Nanobody edits against a stress-response A/B barrel protein

The target is a stress-response A/B barrel domain-containing protein from Selenastraceae, possibly just one domain of it.

Target sequence: MAAHVQHVVVIKFQEHTSDDQIAAFFADALEMTKHIPGITKFVHGPNCSPEGLTGDFTHAFIMSFESAAARDGYLPHDKHEEFKAKWLPSVEKIFVIDI

Starting nanobody binder, numbered sequentially along the chain: QVQLQESGGGSVQPGGSLTLSCAASGYTDRLPWMGWFRQAPGKENEGVAAIIVRSGAITYADSVKGRFTISRDNAKDTVYLRMNSLKPEDTAIYYCASFYLDPESGRFRRYWGQGTQVTVSS

Modelled complex:
Amino acid sequence: MAAHVQHVVVIKFQEHTSDDQIAAFFADALEMTKHIPGITKFVHGPNCSPEGLTGDFTHAFIMSFESAAARDGYLPHDKHEEFKAKWLPSVEKIFVIDI
Amino acid sequence: QVQLQESGGGSVQPGGSLTLSCAASGYTDRLPWMGWFRQAPGKENEGVAAIIVRSGAITYADSVKGRFTISRDNAKDTVYLRMNSLKPEDTAIYYCASFYLDPESGRFRRYWGQGTQVTVSS
Repeated sequence: MAAHVQHVVVIKFQEHTSDDQIAAFFADALEMTKHIPGITKFVHGPNCSPEGLTGDFTHAFIMSFESAAARDGYLPHDKHEEFKAKWLPSVEKIFVIDI
Repeated sequence: QVQLQESGGGSVQPGGSLTLSCAASGYTDRLPWMGWFRQAPGKENEGVAAIIVRSGAITYADSVKGRFTISRDNAKDTVYLRMNSLKPEDTAIYYCASFYLDPESGRFRRYWGQGTQVTVSS
């Protein structure tokens, strides 16, 4: 039975990325999800963990997929590639885990 | 190390054309993104055009859509920016850029060329 996939992405933006640019990043990501099949949920936000175990990451999102096949279709999807072409220059560091 | 070398800048009248090139050398086999930025006097850098190397996905700034074309020579690790219908507001130093994702650290390492001047004057 194919299980849902949680695609967890933890991000540090480049040092001079403004709050408005960060908001635009996530607004563009949300818009992208509307055009890609099999995405069931998208949540994002700044780190609010109080434990001091986040390293230098500042933000995260979780993109939920109905199946591993849906996640696999997202990765090369044209809308995802367009998003990356625009926003990769604003990212300093990324960490990804799927569960 | 990756090194980026731009060429093709110069002066041209409004309505004219120029083609910029950017040759990458060094550890070029894992450059996932190549693109062009520009900086006009007194303004911040703005992205102009970019290509995702593996997929061929392209983006353009709204101000250049329909006038500029980015392309890549797969055999030579070189990207081109063909600029048509140039306007005085296109005057800037144009920088080639690339980003490499270091899989051990998860960091995007940035490489910039030294820039090439484009001047569009009436």

All structures and outcomes here are computed predictions, untested by experiment.

Problem: Binder Ala50, in CDR2, only grazes Ala85 in a target helix. Would Ala50Leu be predicted to disrupt binding?

Solution: Yes, severely. The variant falls far below the starting design and cannot be placed reliably on the target. There is probably too little room here for a branched leucine, and Ala50 stays.

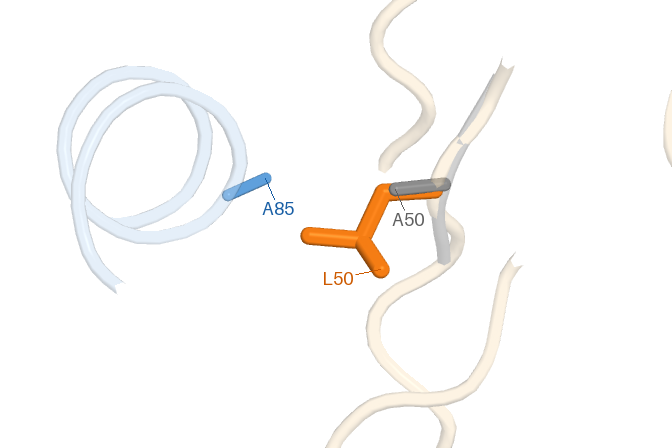
Binder edit Ala50Leu beside target Ala85, with the old side chain gray, the new one orange and target residues blue. Here and below, any dashes link polar atoms that lie close in one sampled model; the description keeps to bonds found in a majority of the models.

Problem: Binder Ser55, in CDR2, touches and hydrogen-bonds to target Glu81, while Gly106, in CDR3, shares a backbone hydrogen bond with target Ile94. What is the predicted binding consequence of Ser55Glu + Gly106Arg?

Solution: Decline. No dependable binding arrangement emerges, and the starting design remains the best so far. Glutamate might be repelled by target Glu81, but the effects of the two edits cannot be separated.

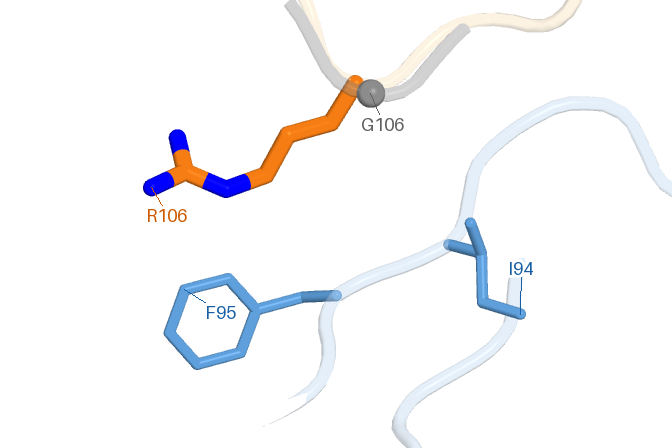
Binder edit Gly106Arg near target Ile94 and Phe95.

Problem: Binder Gly106 meets the target strand at Ile94 through backbone alone. After Gly106Phe by itself, is the binder expected to attach better?

Solution: Yes, it is predicted to attach better, and the edit is kept. The backbone bond survives and the new ring rests against target Phe95. Binder Phe99 also reaches target Leu88, and binder Arg110 touches target Pro89 and bonds to its backbone. Covering a hydrophobic patch that glycine leaves bare probably helps seat CDR3.

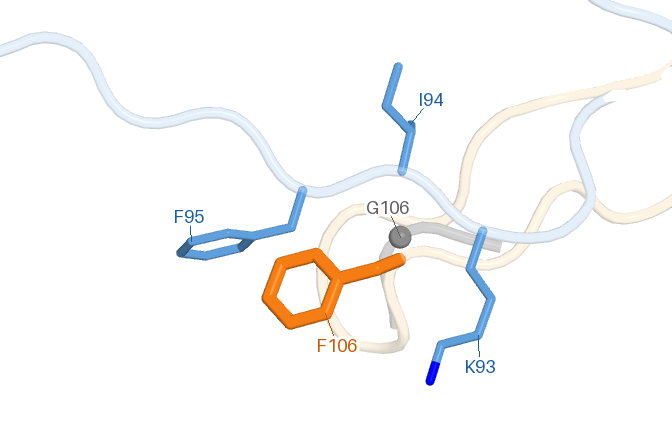
Binder edit Gly106Phe near target Lys93, Ile94 and Phe95.

Problem: In CDR3, binder Arg107 forms salt bridges with target Asp56 and Glu92, lies against Lys93 and sits near the like charge of Lys12. Binder Phe108 touches target Val91 and Ile94 and bonds backbone to backbone with Glu92. Would Arg107Tyr + Phe108Ala be expected to disrupt binding?

Solution: Yes, predicted binding is badly disrupted, with no trustworthy placement, and both edits are dropped. The variant removes a charge and a hydrophobic ring together, so either loss could be responsible.

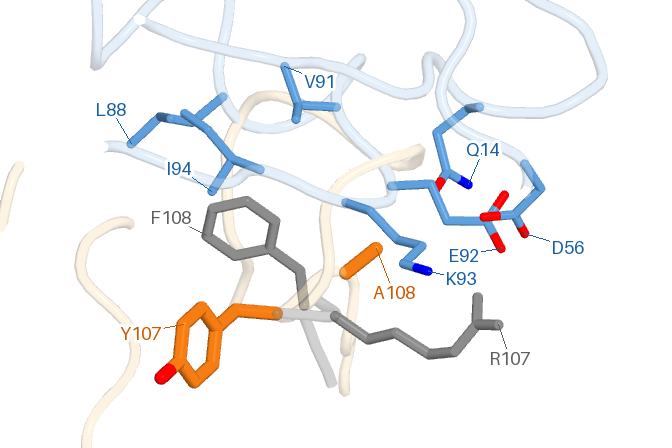
Binder edits Arg107Tyr + Phe108Ala, laid onto the earlier design's pose, near target Asp56, Leu88, Val91, Glu92, Lys93 and Ile94.

Problem: Binder Trp33, in CDR1, lies against target Ala85 and Pro89 and hydrogen-bonds to the Ala85 backbone. What verdict describes the predicted effect of Trp33Met on binding?

Solution: Decline, so Trp33 stays. Methionine touches both residues but makes no hydrogen bond, and binder Arg110 loses a bond to the target Val91 backbone. Tryptophan probably suits this helix because it combines a broad nonpolar face with an NH donor.

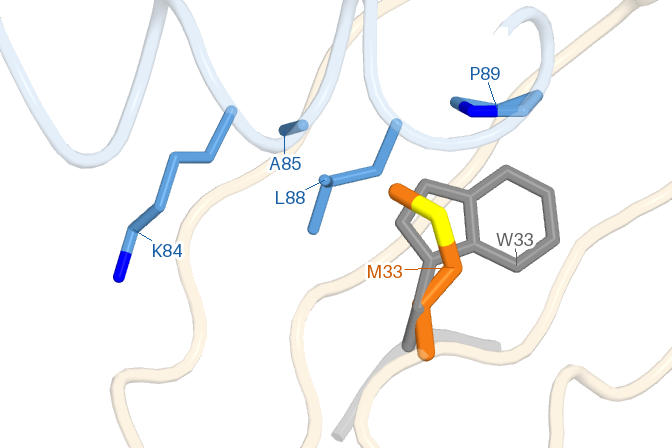
Binder edit Trp33Met near target Lys84, Ala85, Leu88 and Pro89.

Problem: Binder Ala50 has only glancing contact with target Ala85. After Ala50Met, is the binder predicted to attach better than the best design so far?

Solution: No, it is expected to attach less well, and the edit is discarded. Met50 makes fuller contact with Ala85, but binder Trp33 loses both its contact and its hydrogen bond there, and binder Phe99 loses target Leu88. Together with the leucine result, this suggests that bulk at position 50 crowds out more useful interactions.

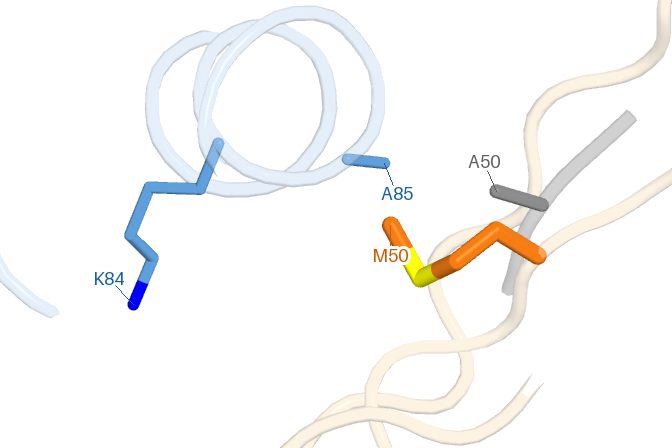
Binder edit Ala50Met near target Lys84 and Ala85.

Problem: Binder Ser55 hydrogen-bonds to target Glu81. Binder Arg110, in CDR3, touches target Gln14 and Pro89 and hydrogen-bonds to Gln14 and the backbones of Pro89 and Val91. Would Ser55Arg + Arg110Glu disrupt the modelled binding?

Solution: Yes, the prediction worsens, and neither edit is kept. Arg55 touches target Pro76 and Glu81 without the serine's hydrogen bond, and Glu110 retains only a bond to Gln14. Glutamate cannot donate to backbone carbonyls, which may matter, although the edit at 55 could contribute too.

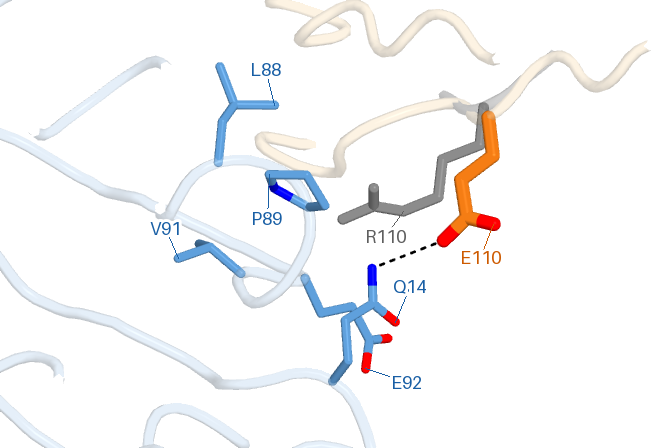
Binder edit Arg110Glu near target Gln14, Leu88, Pro89, Val91 and Glu92.

Problem: Binder Arg107 pairs with target Asp56 and Glu92, close to the positive Lys12 and Lys93. Describe the predicted binding consequence of Arg107Ser.

Solution: None. The variant is about level with the best design so far and is not adopted. Serine merely brushes Glu92 and Lys93, the salt bridges vanish, and binder Arg110 loses some contact with target Pro89. On this mixed-charge surface, arginine's attractions and repulsions may roughly cancel. The result also casts suspicion on Phe108Ala in the earlier pair, though tyrosine at 107 is untested alone.

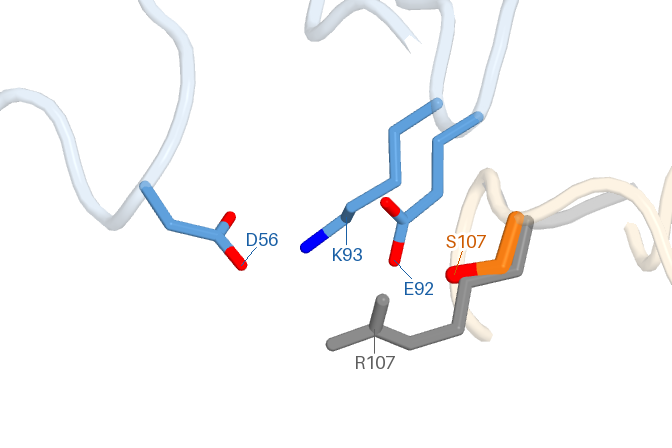
Binder edit Arg107Ser near target Asp56, Glu92 and Lys93.

Problem: Binder Ser55 bonds to target Glu81, and binder Phe108 lies against target Val91 and Ile94 while pairing with the Glu92 backbone. Can you say whether Ser55Gln + Phe108Trp is expected to make the binder attach better?

Solution: No, it is predicted to attach far less well, and both edits are dropped. The complex is too uncertain for its contacts to be read. Tryptophan may overfill the space that phenylalanine occupies, but the longer side chain at 55 could also be at fault.

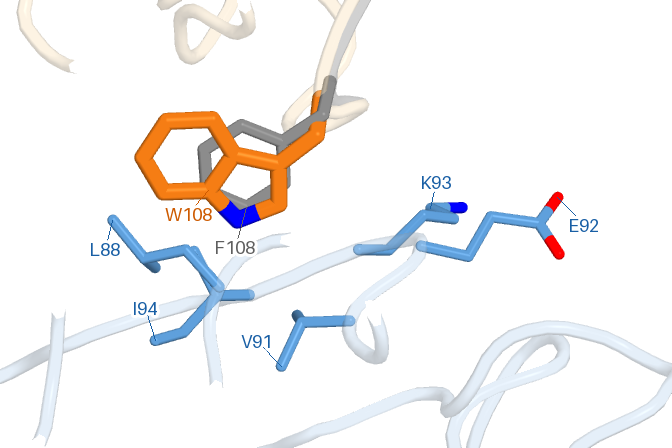
Binder edit Phe108Trp near target Leu88, Val91, Glu92, Lys93 and Ile94.

Problem: In CDR2, binder Ile52 rests on target Lys84 and Ala85, and Ser55 bonds to Glu81 of the same helix. Would Ile52Val + Ser55Lys be predicted to disrupt binding?

Solution: Yes, modelled binding suffers, and the pair is set aside. Val52 keeps the isoleucine's partners. Lys55 gains a salt bridge with target Asp78 and a bond to the Pro76 backbone, but touches Glu81 without bonding to it. The new polar contacts may not repay the lost bond or the smaller hydrophobic side chain at 52, and neither edit is isolated.

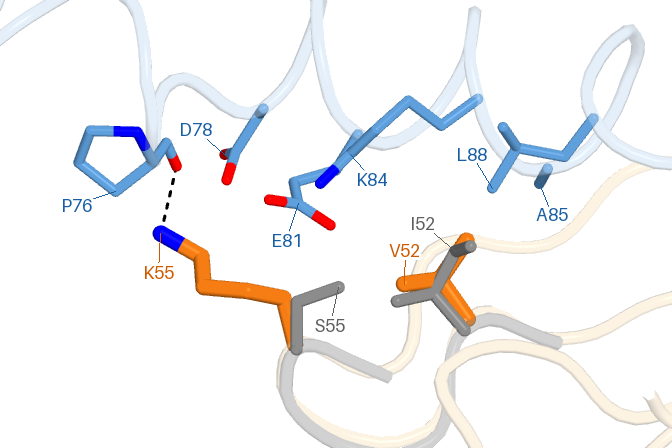
Binder edits Ile52Val + Ser55Lys near target Pro76, Asp78, Glu81, Lys84 and Ala85.

Problem: Binder Arg110 hydrogen-bonds to target Gln14 and the backbones of Pro89 and Val91. What is Arg110Leu predicted to do to binding?

Solution: Decline, and a steep one. The variant finds no convincing position on the target, so Arg110 stays. A leucine side chain makes no hydrogen bonds, which suggests that this polar network is an anchor. That fits the milder decline of the Glu110 variant, which keeps part of it.

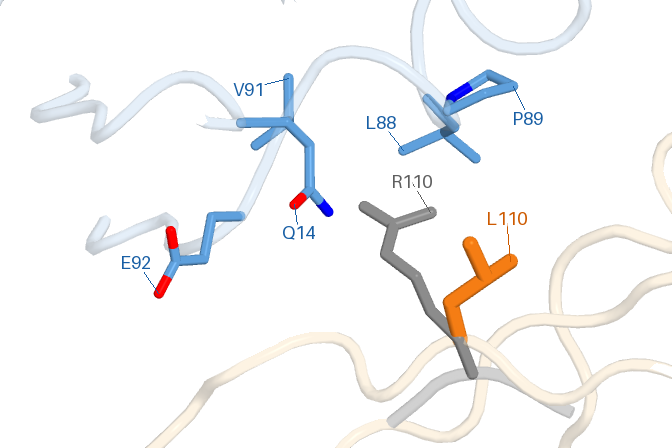
Binder edit Arg110Leu near target Gln14, Leu88, Pro89, Val91 and Glu92.

Problem: Binder Phe99, in CDR3, sits against target Leu88 and Pro89. After Phe99Lys, should we expect the binder to attach better?

Solution: No, it is predicted to attach less well, and the edit is rejected. Lysine keeps both contacts and bonds to the backbones of target Leu88, Pro89 and Val91. However, binder Arg110 loses its Val91 bond and its close fit against Gln14 and Pro89. The two positive side chains probably compete for the same carbonyls.

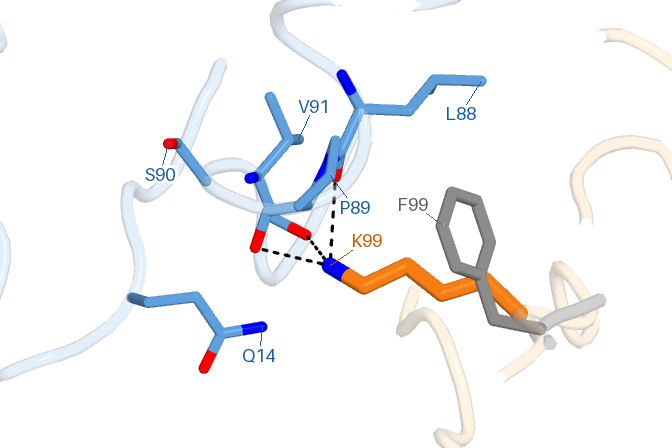
Binder edit Phe99Lys near target Gln14, Leu88, Pro89, Ser90 and Val91.

Problem: Binder Leu101, in CDR3, touches Ile94 on the target strand. Would Leu101Phe be expected to disrupt binding?

Solution: No, it enhances predicted binding and joins Gly106Phe in the best design so far. Phe101 still touches only Ile94, so the contacts do not explain the gain. The broader ring may cover that hydrophobic side chain more fully.

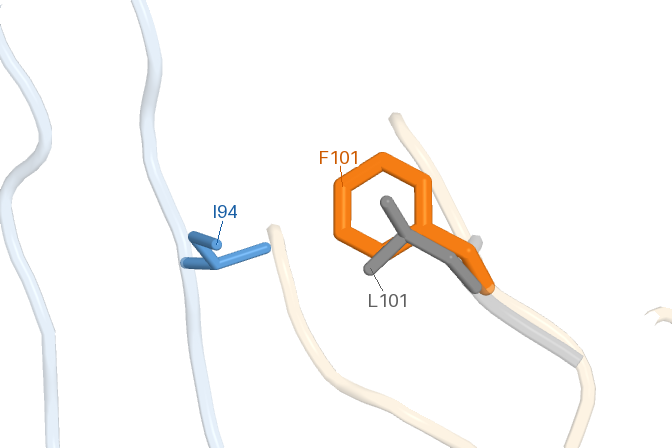
Binder edit Leu101Phe beside target Ile94.

Problem: Binder Ile52 lies against target Lys84 and Ala85. Give a verdict on the predicted binding consequence of Ile52Met.

Solution: Improvement, and the edit is carried forward. Methionine keeps both contacts and extends to target Leu88, while binder Ala57 gains contact with target Glu82. A long, unbranched side chain seems able to reach hydrophobic surface that isoleucine misses.

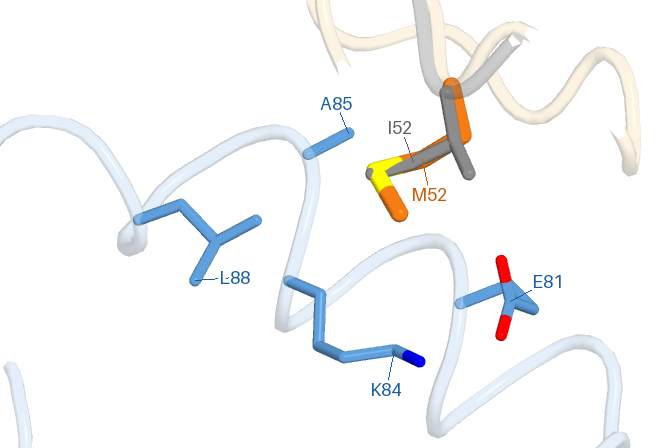
Binder edit Ile52Met near target Glu81, Lys84, Ala85 and Leu88.

Problem: In the best design so far, binder Phe99 touches only target Pro89, and binder Arg109, also in CDR3, has no lasting contact with the target. After Phe99Met + Arg109Ile, is the binder predicted to attach better?

Solution: Yes, it attaches better in the prediction, and both edits are kept. Met99 touches Leu88 as well as Pro89, and binder Arg110 regains its bond to the target Val91 backbone. Ile109 likewise makes no lasting contact. Methionine may fit here without lysine's competition for carbonyls, but an indirect effect of Ile109 is also possible.

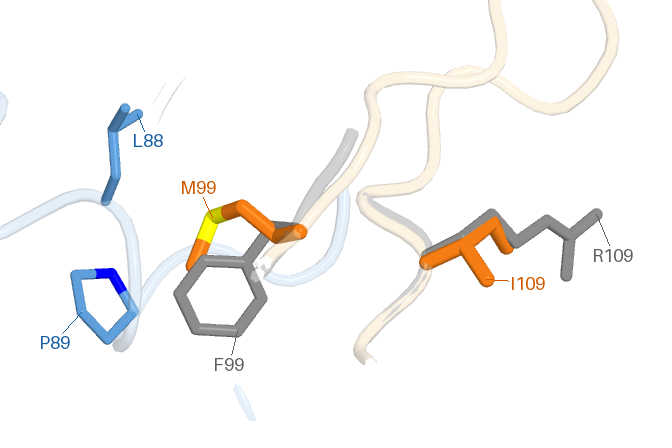
Binder edits Phe99Met + Arg109Ile, with target Leu88 and Pro89.

Problem: Binder Met52 spans target Lys84, Ala85 and Leu88. Would Met52Leu disrupt predicted binding?

Solution: Yes, the variant is expected to bind less well, so Met52 stays. Leucine keeps Lys84 and Ala85 but trades Leu88 for target Glu81, and binder Ala57 loses target Glu82. Isoleucine and valine also fall short of Leu88, which suggests that reach matters here as well as hydrophobicity.

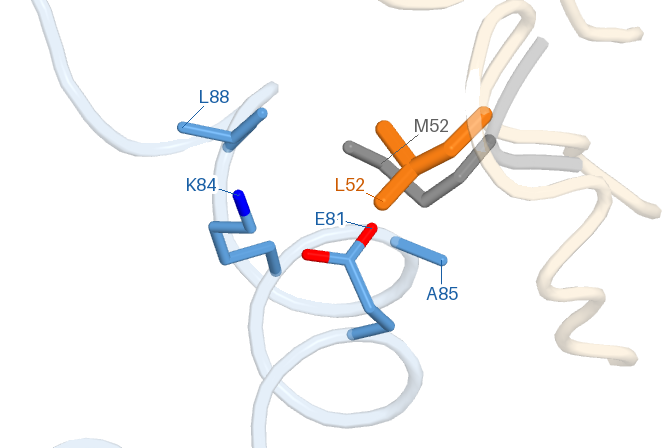
Binder edit Met52Leu near target Glu81, Lys84, Ala85 and Leu88.

Problem: Binder Arg107 still bridges to target Asp56 and Glu92 and lies against Lys93. What is the predicted binding consequence of Arg107Lys?

Solution: None, and Arg107 is retained. Lysine touches Lys93 but forms neither salt bridge, and binder Arg110 loses its hydrogen bond to target Gln14. As with serine, the bridges appear dispensable, and that one Arg110 bond seems expendable too.

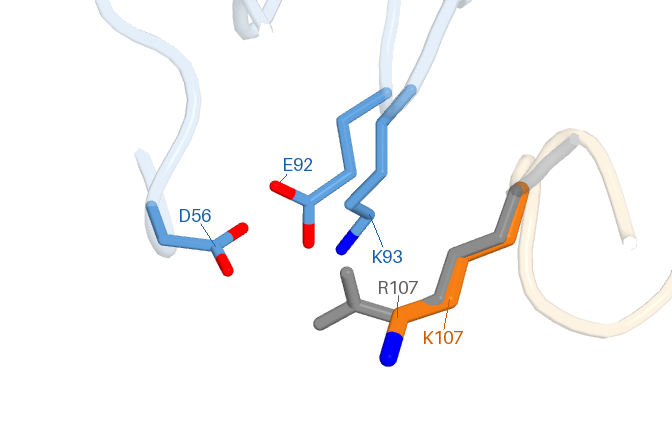
Binder edit Arg107Lys near target Asp56, Glu92 and Lys93.

Problem: Binder Phe106 rests on target Phe95 and shares a backbone bond with Ile94. Could you say whether the binder is expected to attach better after Phe106Leu?

Solution: No, it is predicted to attach about as before, and Phe106 stays. Leucine preserves both interactions and also touches target Phe57. The position apparently rewards hydrophobic cover without requiring an aromatic ring.

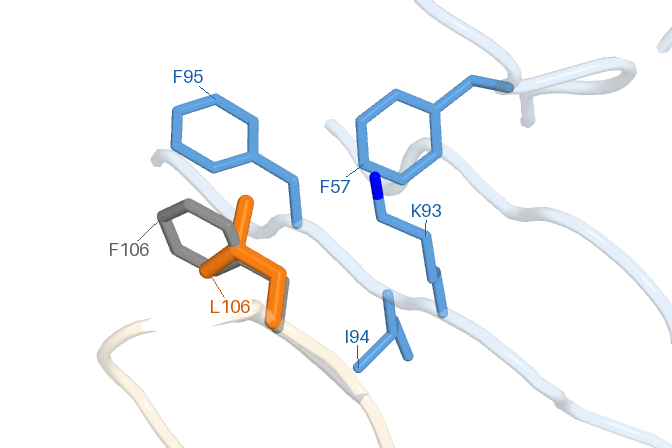
Binder edit Phe106Leu near target Phe57, Lys93, Ile94 and Phe95.

Problem: Binder Thr59, in CDR2, touches target Ala85 and Lys86. Would Thr59Gln be predicted to disrupt binding?

Solution: No, modelled binding looks undisturbed, though no better, and Thr59 stays. Glutamine meets the same residues and adds no hydrogen bond, so its extra length seems to be tolerated without being useful.

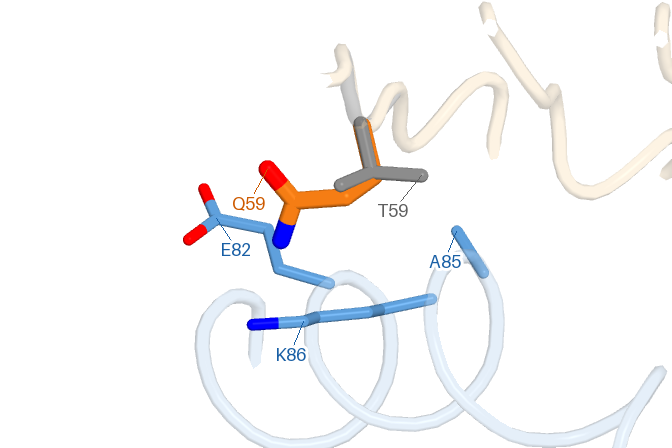
Binder edit Thr59Gln near target Glu82, Ala85 and Lys86.

The best design overall carries Ile52Met + Phe99Met + Leu101Phe + Gly106Phe + Arg109Ile. It is predicted to be far better than the starting design, and its interface is modelled with confidence.

Final binder sequence: QVQLQESGGGSVQPGGSLTLSCAASGYTDRLPWMGWFRQAPGKENEGVAAIMVRSGAITYADSVKGRFTISRDNAKDTVYLRMNSLKPEDTAIYYCASMYFDPESFRFIRYWGQGTQVTVSS

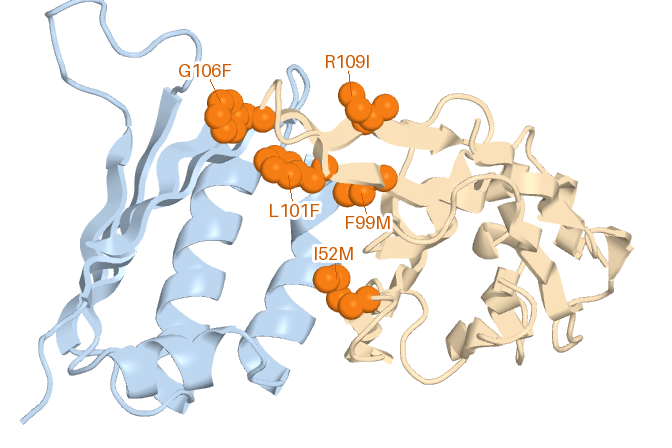
The whole final complex, with the target pale blue, the binder pale orange and side chains that differ from the start as orange spheres.

The predictions favor a binder that covers two neighboring hydrophobic patches on the target and holds its exposed backbone with hydrogen bonds. On the helical patch around target Ala85, Leu88 and Pro89, they favor tryptophan at binder position 33, the long reach of methionine at 52 and a small alanine at 50. An uncharged hydrophobic residue suits 99, although methionine's gain there comes only together with Ile109.

Along the target strand, binder positions 106 and 108 bond to the backbones of Ile94 and Glu92. The predictions favor phenylalanine at 101 against target Ile94, and phenylalanine or leucine at 106 against target Phe95. Binder Arg110 appears to anchor the junction between the patches through the backbones of target Pro89 and Val91. Binder Phe108 and Ser55 are prudent to keep, since every variant replacing them fares worse, though always with a second edit present. Binder positions 59 and 107 tolerate the single edits tried.

The predictions argue against bulk at binder position 50, branched side chains at 52, lysine at 99, and giving up the hydrogen-bond donors at 33 and 110. On this target, added salt bridges or hydrogen bonds do not guarantee a better predicted binder, while added hydrophobic contact tends to help where it leaves neighboring interactions in place.